Client: The target is an HPt domain-containing protein from Bacteroidota, with this sequence: MSEKKYTSLTYLKEITGGEDEILKEFITMFFEQLPEFKDGLHEHLNAKRYKELGELAHKAKSSVMTFGMEDLGWKLKELQLKTQKLEDIDSYPDYVSEFDLVISHAERELQEEMDKLK

The starting design is a 94-residue minibinder: SRRERLIEEFAEASAGLLEAARKEGFASLSMPSALAIAKLSHLLKNGTPDMAPELRAAIRELIRQLRRDRAGTRSGESKRAIDRLISVTRQAQN

How does it sit on the target?

Consultant: Its second helix lies against a helical, largely hydrophobic surface. Binder Met31 nestles among target Phe26, Met29, Phe30, Ser63, Thr66 and Phe67. Binder Ala34, Leu35 and Ala38 gather around target Phe26, and binder Pro32 meets target Ser62. In the preceding loop, the binder's own Phe26 rests on target Met29, Glu32 and Gln33, while Arg22 in its first helix forms a salt bridge with target Glu32. All structures and binding changes here are computed, and none is confirmed by measurement.

Client: What is the predicted consequence of binder Phe26→Tyr for target engagement?

Consultant: Probably much stronger engagement, so this becomes the best design so far. Both rings lie against target Met29, Glu32 and Gln33, so the contacts don't explain the gain. Tyrosine keeps the aromatic surface and adds a hydroxyl, which may suit this partly polar patch.

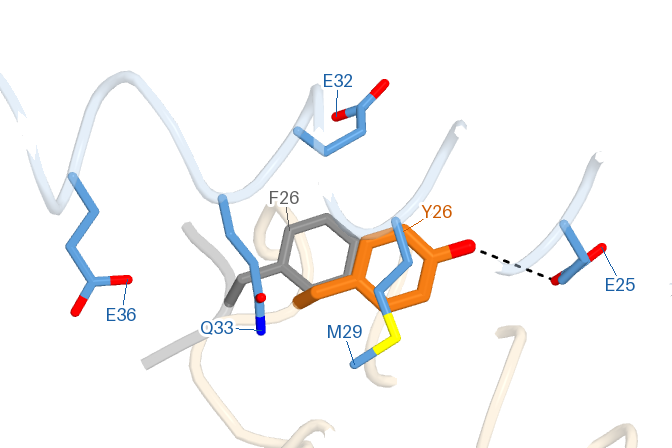
Binder Phe26→Tyr, with the old side chain gray, the new one orange, and target Glu25, Met29, Glu32, Gln33 and Glu36 blue. These views use one predicted model apiece and draw its polar contacts as dashes; the text counts only contacts that most of the models share.

Client: Taking each step from the best design so far, say whether Tyr26→Glu/Leu29→Val/Lys39→Leu raises binding.

Consultant: It doesn't; it sharply lowers predicted binding and is dropped. The variant has no reliable placement, so its contacts are unknown. Glutamate would replace the ring with a negative charge near target Glu32, and valine would shorten a loop side chain resting on target Met29. Either could hurt, but neither is separated from the change at binder Lys39, which only grazes target Ile15.

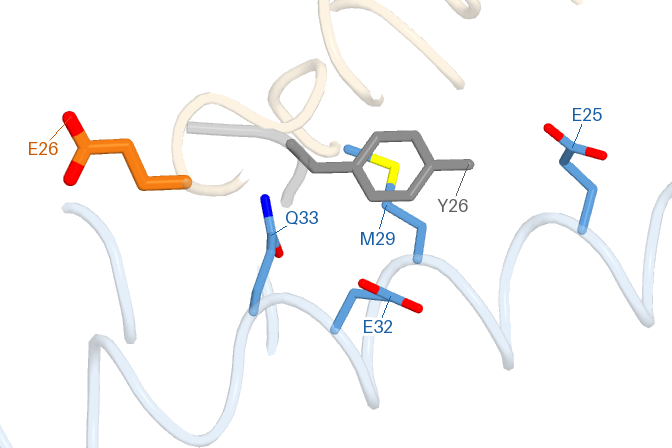
Binder Tyr26→Glu, overlaid on the earlier design's pose, with target Glu25, Met29, Glu32 and Gln33.

Client: Explain briefly how His42→Arg changes binding.

Consultant: It boosts predicted binding and is kept. Histidine at this spot in the binder's second helix makes no lasting contact. Arginine hydrogen-bonds to the backbone of target Ile15 and lies against Thr16 and Gly17. Its length and hydrogen-donating tip probably let it bridge a gap that histidine cannot.

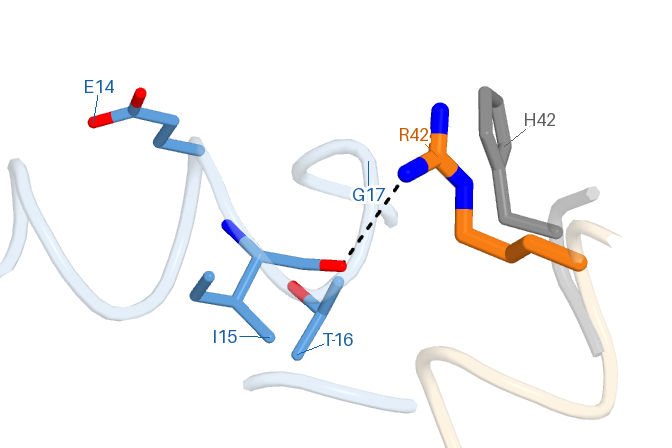
Binder His42→Arg with target Glu14, Ile15, Thr16 and Gly17.

Client: Suppose Gly25→Asn/Arg42→Ser were present. Would this be a poorer binder?

Consultant: Yes, a much poorer one in the prediction, so neither change stays. Serine loses arginine's contacts with target Ile15, Thr16 and Gly17, presumably for lack of reach. In the binder's loop, Gly25 brushes target Glu32 and Gln33, whereas asparagine brushes only Glu32, and it may share the blame.

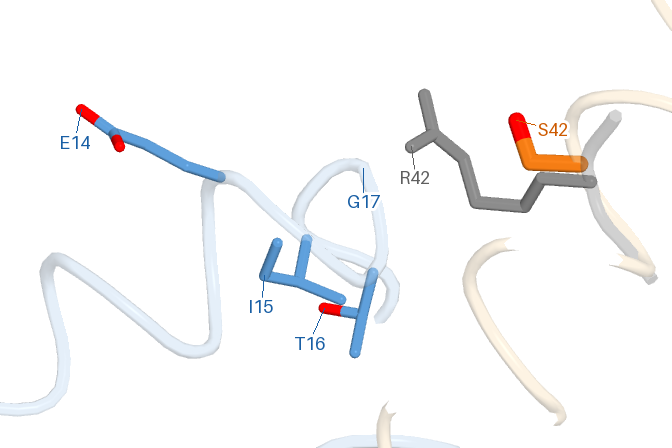
Binder Arg42→Ser with target Glu14, Ile15, Thr16 and Gly17.

Client: Does Ala27→Gly/Ala34→Gly reduce how well the binder holds on?

Consultant: Yes, the predicted hold is greatly reduced, and both alanines stay. Binder position 27 trades a backbone hydrogen bond to target Lys59 for a faint touch. Position 34 loses the methyl group that sits against target Phe26 and Met29, and now only skims Phe26. Glycine's flexibility may also loosen both loop and helix.

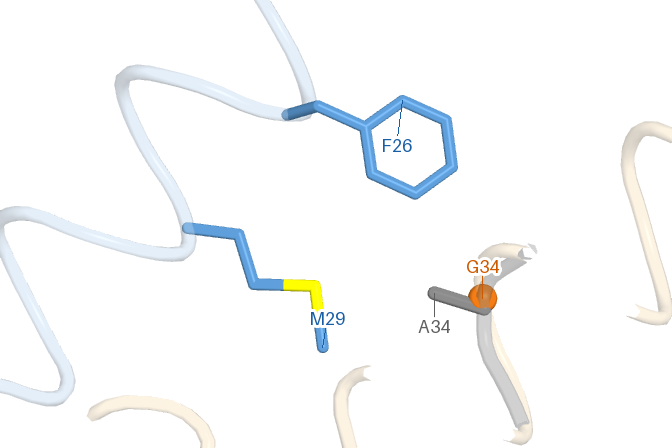
Binder Ala34→Gly with target Phe26 and Met29.

Client: If Ser30→Met were made, would binding suffer?

Consultant: Yes, predicted binding would suffer badly, so serine stays. This binder loop residue lightly touches target Met29 and Gln33, while methionine finds no stable contact. Binder Arg42 also comes away from target Thr16, suggesting that the extra bulk disturbs how the binder sits.

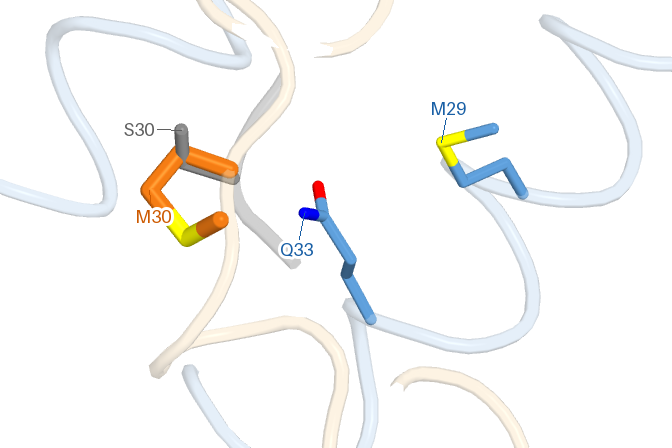
Binder Ser30→Met with target Met29 and Gln33.

Client: Predict the consequence of Arg67→Glu for engagement.

Consultant: Probably no real change, and it is not carried forward. Neither residue at this position in the binder's third helix keeps contact with the target, which may be why reversing the charge matters so little.

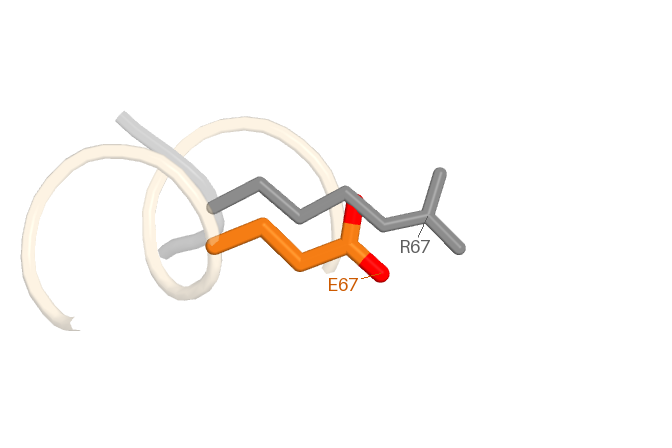
Binder Arg67→Glu, with no target residue close enough to be drawn.

Client: Say whether Tyr26→Phe raises binding.

Consultant: It doesn't; predicted binding falls steeply, and tyrosine stays. The binder's ring no longer rests on target Met29, Glu32 and Gln33, and only grazes Glu36. This reverses the first step and again points to the hydroxyl as valuable, though how it helps remains uncertain.

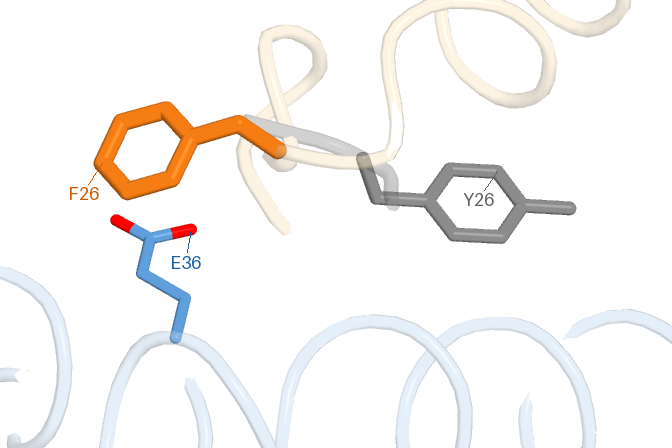
Binder Tyr26→Phe with target Glu36, the old binder overlaid on the new pose.

Client: How does Ser30→Phe/Ala38→Gly/Arg68→His change binding?

Consultant: It severely erodes predicted binding and is discarded. With no dependable bound structure, only the old contacts offer clues. Phenylalanine adds bulk where methionine fares badly, glycine removes a methyl group from against target Phe26, and histidine replaces an arginine that hydrogen-bonds to target His58. Their effects can't be separated.

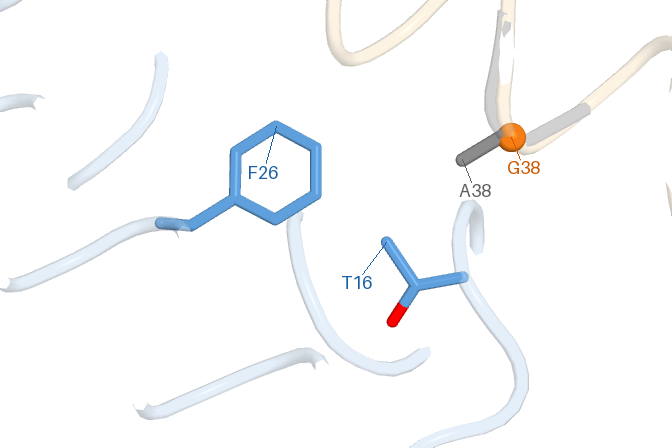
Binder Ala38→Gly, overlaid on the earlier design's pose, with target Thr16 and Phe26.

Client: Suppose Gly25→Ser/Ala34→Val were present. Would the binder be poorer?

Consultant: No, it is predicted to be about as good, and the best design so far stands. Valine meets target Phe26 and Met29 as alanine does, and serine adds only a light touch on target Glu36. Meanwhile, binder Leu29 loses its contacts with target Met29 and Gln33, and binder Arg42 leaves target Thr16. Valine thus seems tolerable in this pairing, with some rearrangement.

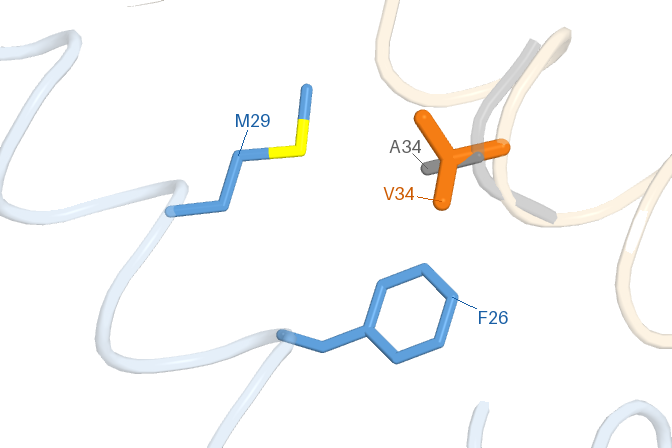
Binder Ala34→Val with target Phe26 and Met29.

Client: Does Ala34→Ile/Arg68→Leu reduce the hold on the target?

Consultant: Yes, the expected hold is far weaker, so the pair is dropped. No trustworthy pose emerges. Isoleucine may be too large for alanine's place against target Phe26 and Met29. Leucine also cannot make arginine's hydrogen bond to target His58, so this step alone doesn't settle the cause.

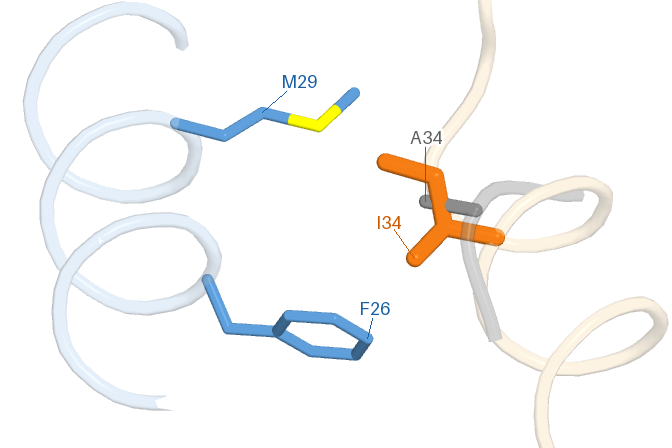
Binder Ala34→Ile with target Phe26 and Met29.

Client: If Tyr26→Phe/Pro32→Lys were made, would binding suffer?

Consultant: Yes, heavily, according to the prediction, and neither is kept. Here phenylalanine stays on target Met29, Glu32 and Gln33 and adds a backbone hydrogen bond to Glu36, while lysine meets target Ser62 as proline does. Binder Leu29 does slip off target Met29, but the contacts explain little of so large a drop. It agrees with the earlier preference for tyrosine and leaves lysine's own effect unknown.

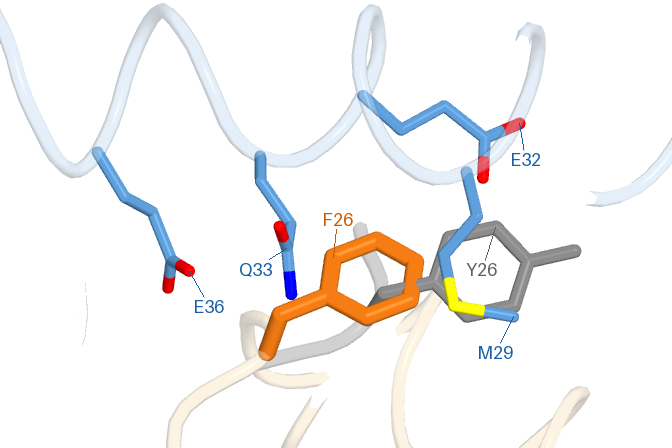
Binder Tyr26→Phe with target Met29, Glu32, Gln33 and Glu36.

Client: What consequence is predicted for Arg42→Thr?

Consultant: Probably weaker engagement, so arginine stays. Threonine only brushes target Ile15, giving up the hydrogen bond to its backbone and the contacts with Thr16 and Gly17. Like serine, it appears too short for the gap.

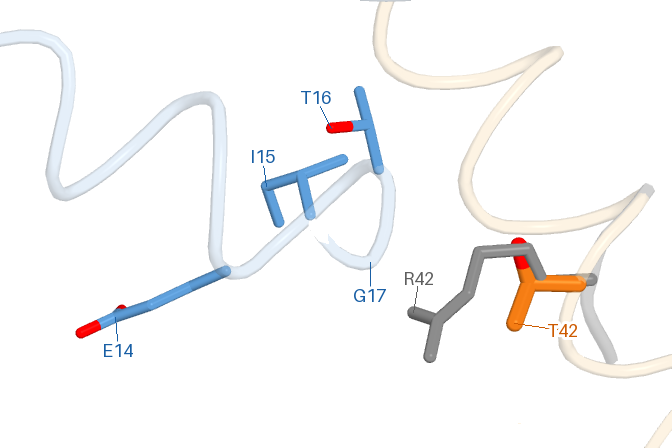
Binder Arg42→Thr with target Glu14, Ile15, Thr16 and Gly17.

Client: Say whether Ala20→Val/Arg68→Ala raises binding.

Consultant: It does in the prediction, and both join the best design so far. Position 20, in the binder's first helix, has no lasting target contact before or after, and Ala68 gives up the hydrogen bond to target His58, so that bond is dispensable here. The gains lie at target Glu25, which now forms a salt bridge with binder Arg22 and a hydrogen bond with binder Tyr26. The pair may act indirectly by adjusting how the binder settles, but neither change can take the credit alone.

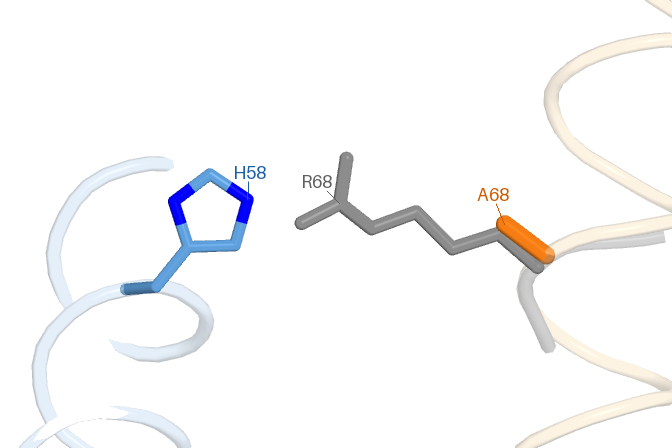
Binder Arg68→Ala with target His58.

Client: How does Tyr26→Lys/Ala34→Ile change binding?

Consultant: It strongly erodes predicted binding and is set aside. The binder can't be placed with confidence. Lysine might seem suited to target Glu25 and Glu32, but it lacks the ring with which tyrosine covers Met29 and Glu32 while hydrogen-bonding to Glu25. Isoleucine may again crowd target Phe26 and Met29.

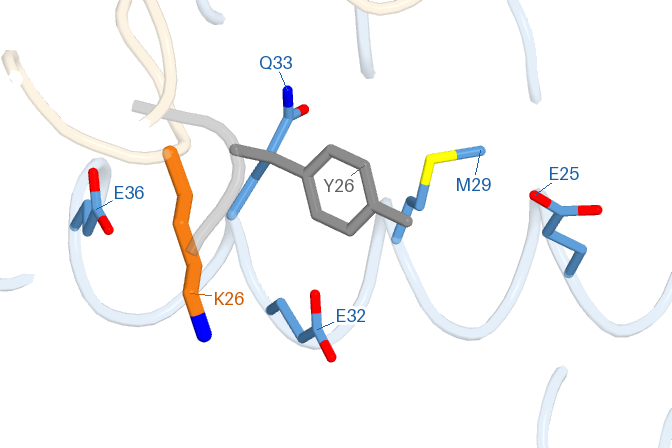
Binder Tyr26→Lys with target Glu25, Met29, Glu32, Gln33 and Glu36.

Client: Suppose Met31→Ile/Arg42→Lys were present. Would that make a poorer binder?

Consultant: Yes, a far poorer one as modelled, so both are dropped. Isoleucine keeps target Met29, Phe30 and Thr66 and picks up Gln33, but loses Phe26, Ser63 and Phe67. Its shorter, branched shape probably can't follow methionine into that pocket. Lysine hydrogen-bonds to the backbone of target Glu14 in place of arginine's contacts with Ile15, Thr16 and Gly17. Both changes look conservative, yet both alter the fit.

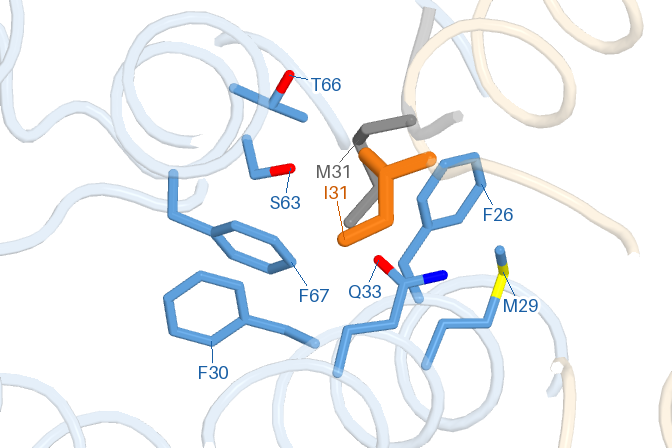
Binder Met31→Ile with target Phe26, Met29, Phe30, Gln33, Ser63, Thr66 and Phe67.

Client: Does Ala27→Lys/Lys39→Ile/Met51→Gln reduce the hold?

Consultant: No, the predicted hold becomes firmer, and all three are carried forward. Binder Ile39 sits against target Ile15, which lysine only grazes, giving that hydrophobic side chain a matching partner. In the binder's loops, position 27 loses a faint touch on target Lys59, and position 51 stays out of contact. Binder Tyr26 now also lies against target Glu25 and Thr28, while binder Arg42 loses its hydrogen bond to target Ile15 and its contact with Gly17. Isoleucine is a plausible contributor, but its effect isn't isolated.

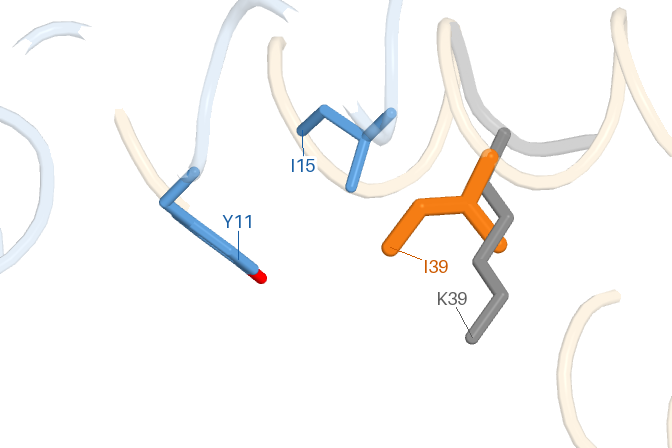
Binder Lys39→Ile with target Tyr11 and Ile15.

Client: If Met31→Gln/Ile39→Val were made, would binding suffer?

Consultant: Yes, computed binding would suffer greatly, and neither is adopted. Glutamine hydrogen-bonds to the backbone of target Phe26 and meets Met29, Ser63 and Phe67, but lacks methionine's packing against Phe26, Phe30 and Thr66. One hydrogen bond may not repay the cost of putting a polar amide in an oily pocket. Valine still reaches target Ile15, though it could contribute, and binder Arg22 stops resting against target Glu25.

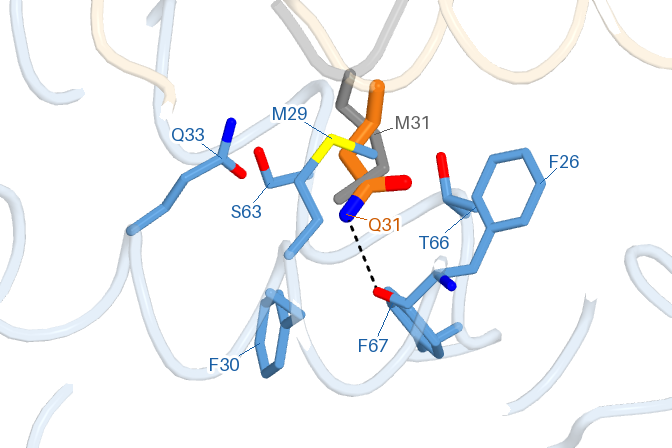
Binder Met31→Gln with target Phe26, Met29, Phe30, Gln33, Ser63, Thr66 and Phe67.

Client: Which design comes out best overall?

Consultant: The one carrying Ala20→Val/Phe26→Tyr/Ala27→Lys/Lys39→Ile/His42→Arg/Met51→Gln/Arg68→Ala. It is predicted to bind far better than the start, with a confidently modelled interface. Its sequence is: SRRERLIEEFAEASAGLLEVARKEGYKSLSMPSALAIAILSRLLKNGTPDQAPELRAAIRELIRQLRADRAGTRSGESKRAIDRLISVTRQAQN

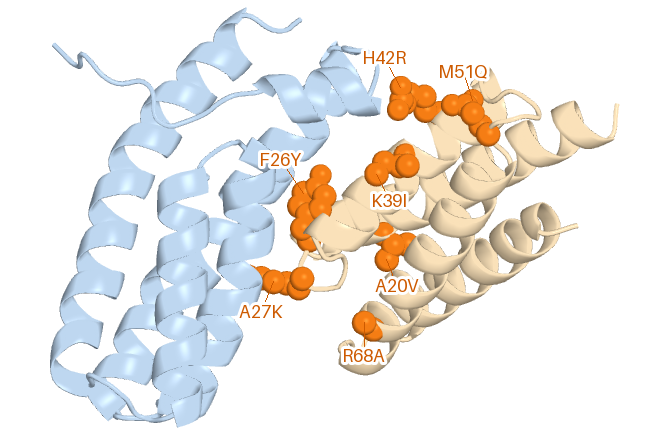
The whole final complex, with the target pale blue, the binder pale orange and the side chains that differ from the start as orange spheres.

Client: So what does this target want from a binder?

Consultant: The predictions favor a closely fitted hydrophobic face on the binder's second helix. Flexible, unbranched Met31 fills the pocket formed by target Phe26, Met29, Phe30, Ser63 and Thr66. Small binder Ala34 and Ala38 lie against target Phe26, the larger Leu35 and Ile39 cover target Ile15, and Pro32 meets target Ser62.

At the polar edge, they favor binder Tyr26, whose ring rests on target Met29 and Glu32 and which shares target Glu25 with positively charged binder Arg22. Binder Leu29 supports the loop, lying on target Met29 with a backbone hydrogen bond to Gln33. Arginine fares best of the residues tried at binder position 42, although its hydrogen bond doesn't persist in the final design.

They disfavor phenylalanine at binder position 26, methionine at 30 and short polar residues at 42. Less certainly, because the evidence comes from combined changes, they also argue against a charge at 26, a branched or polar residue at 31, isoleucine at 34, and glycine at 34 or 38.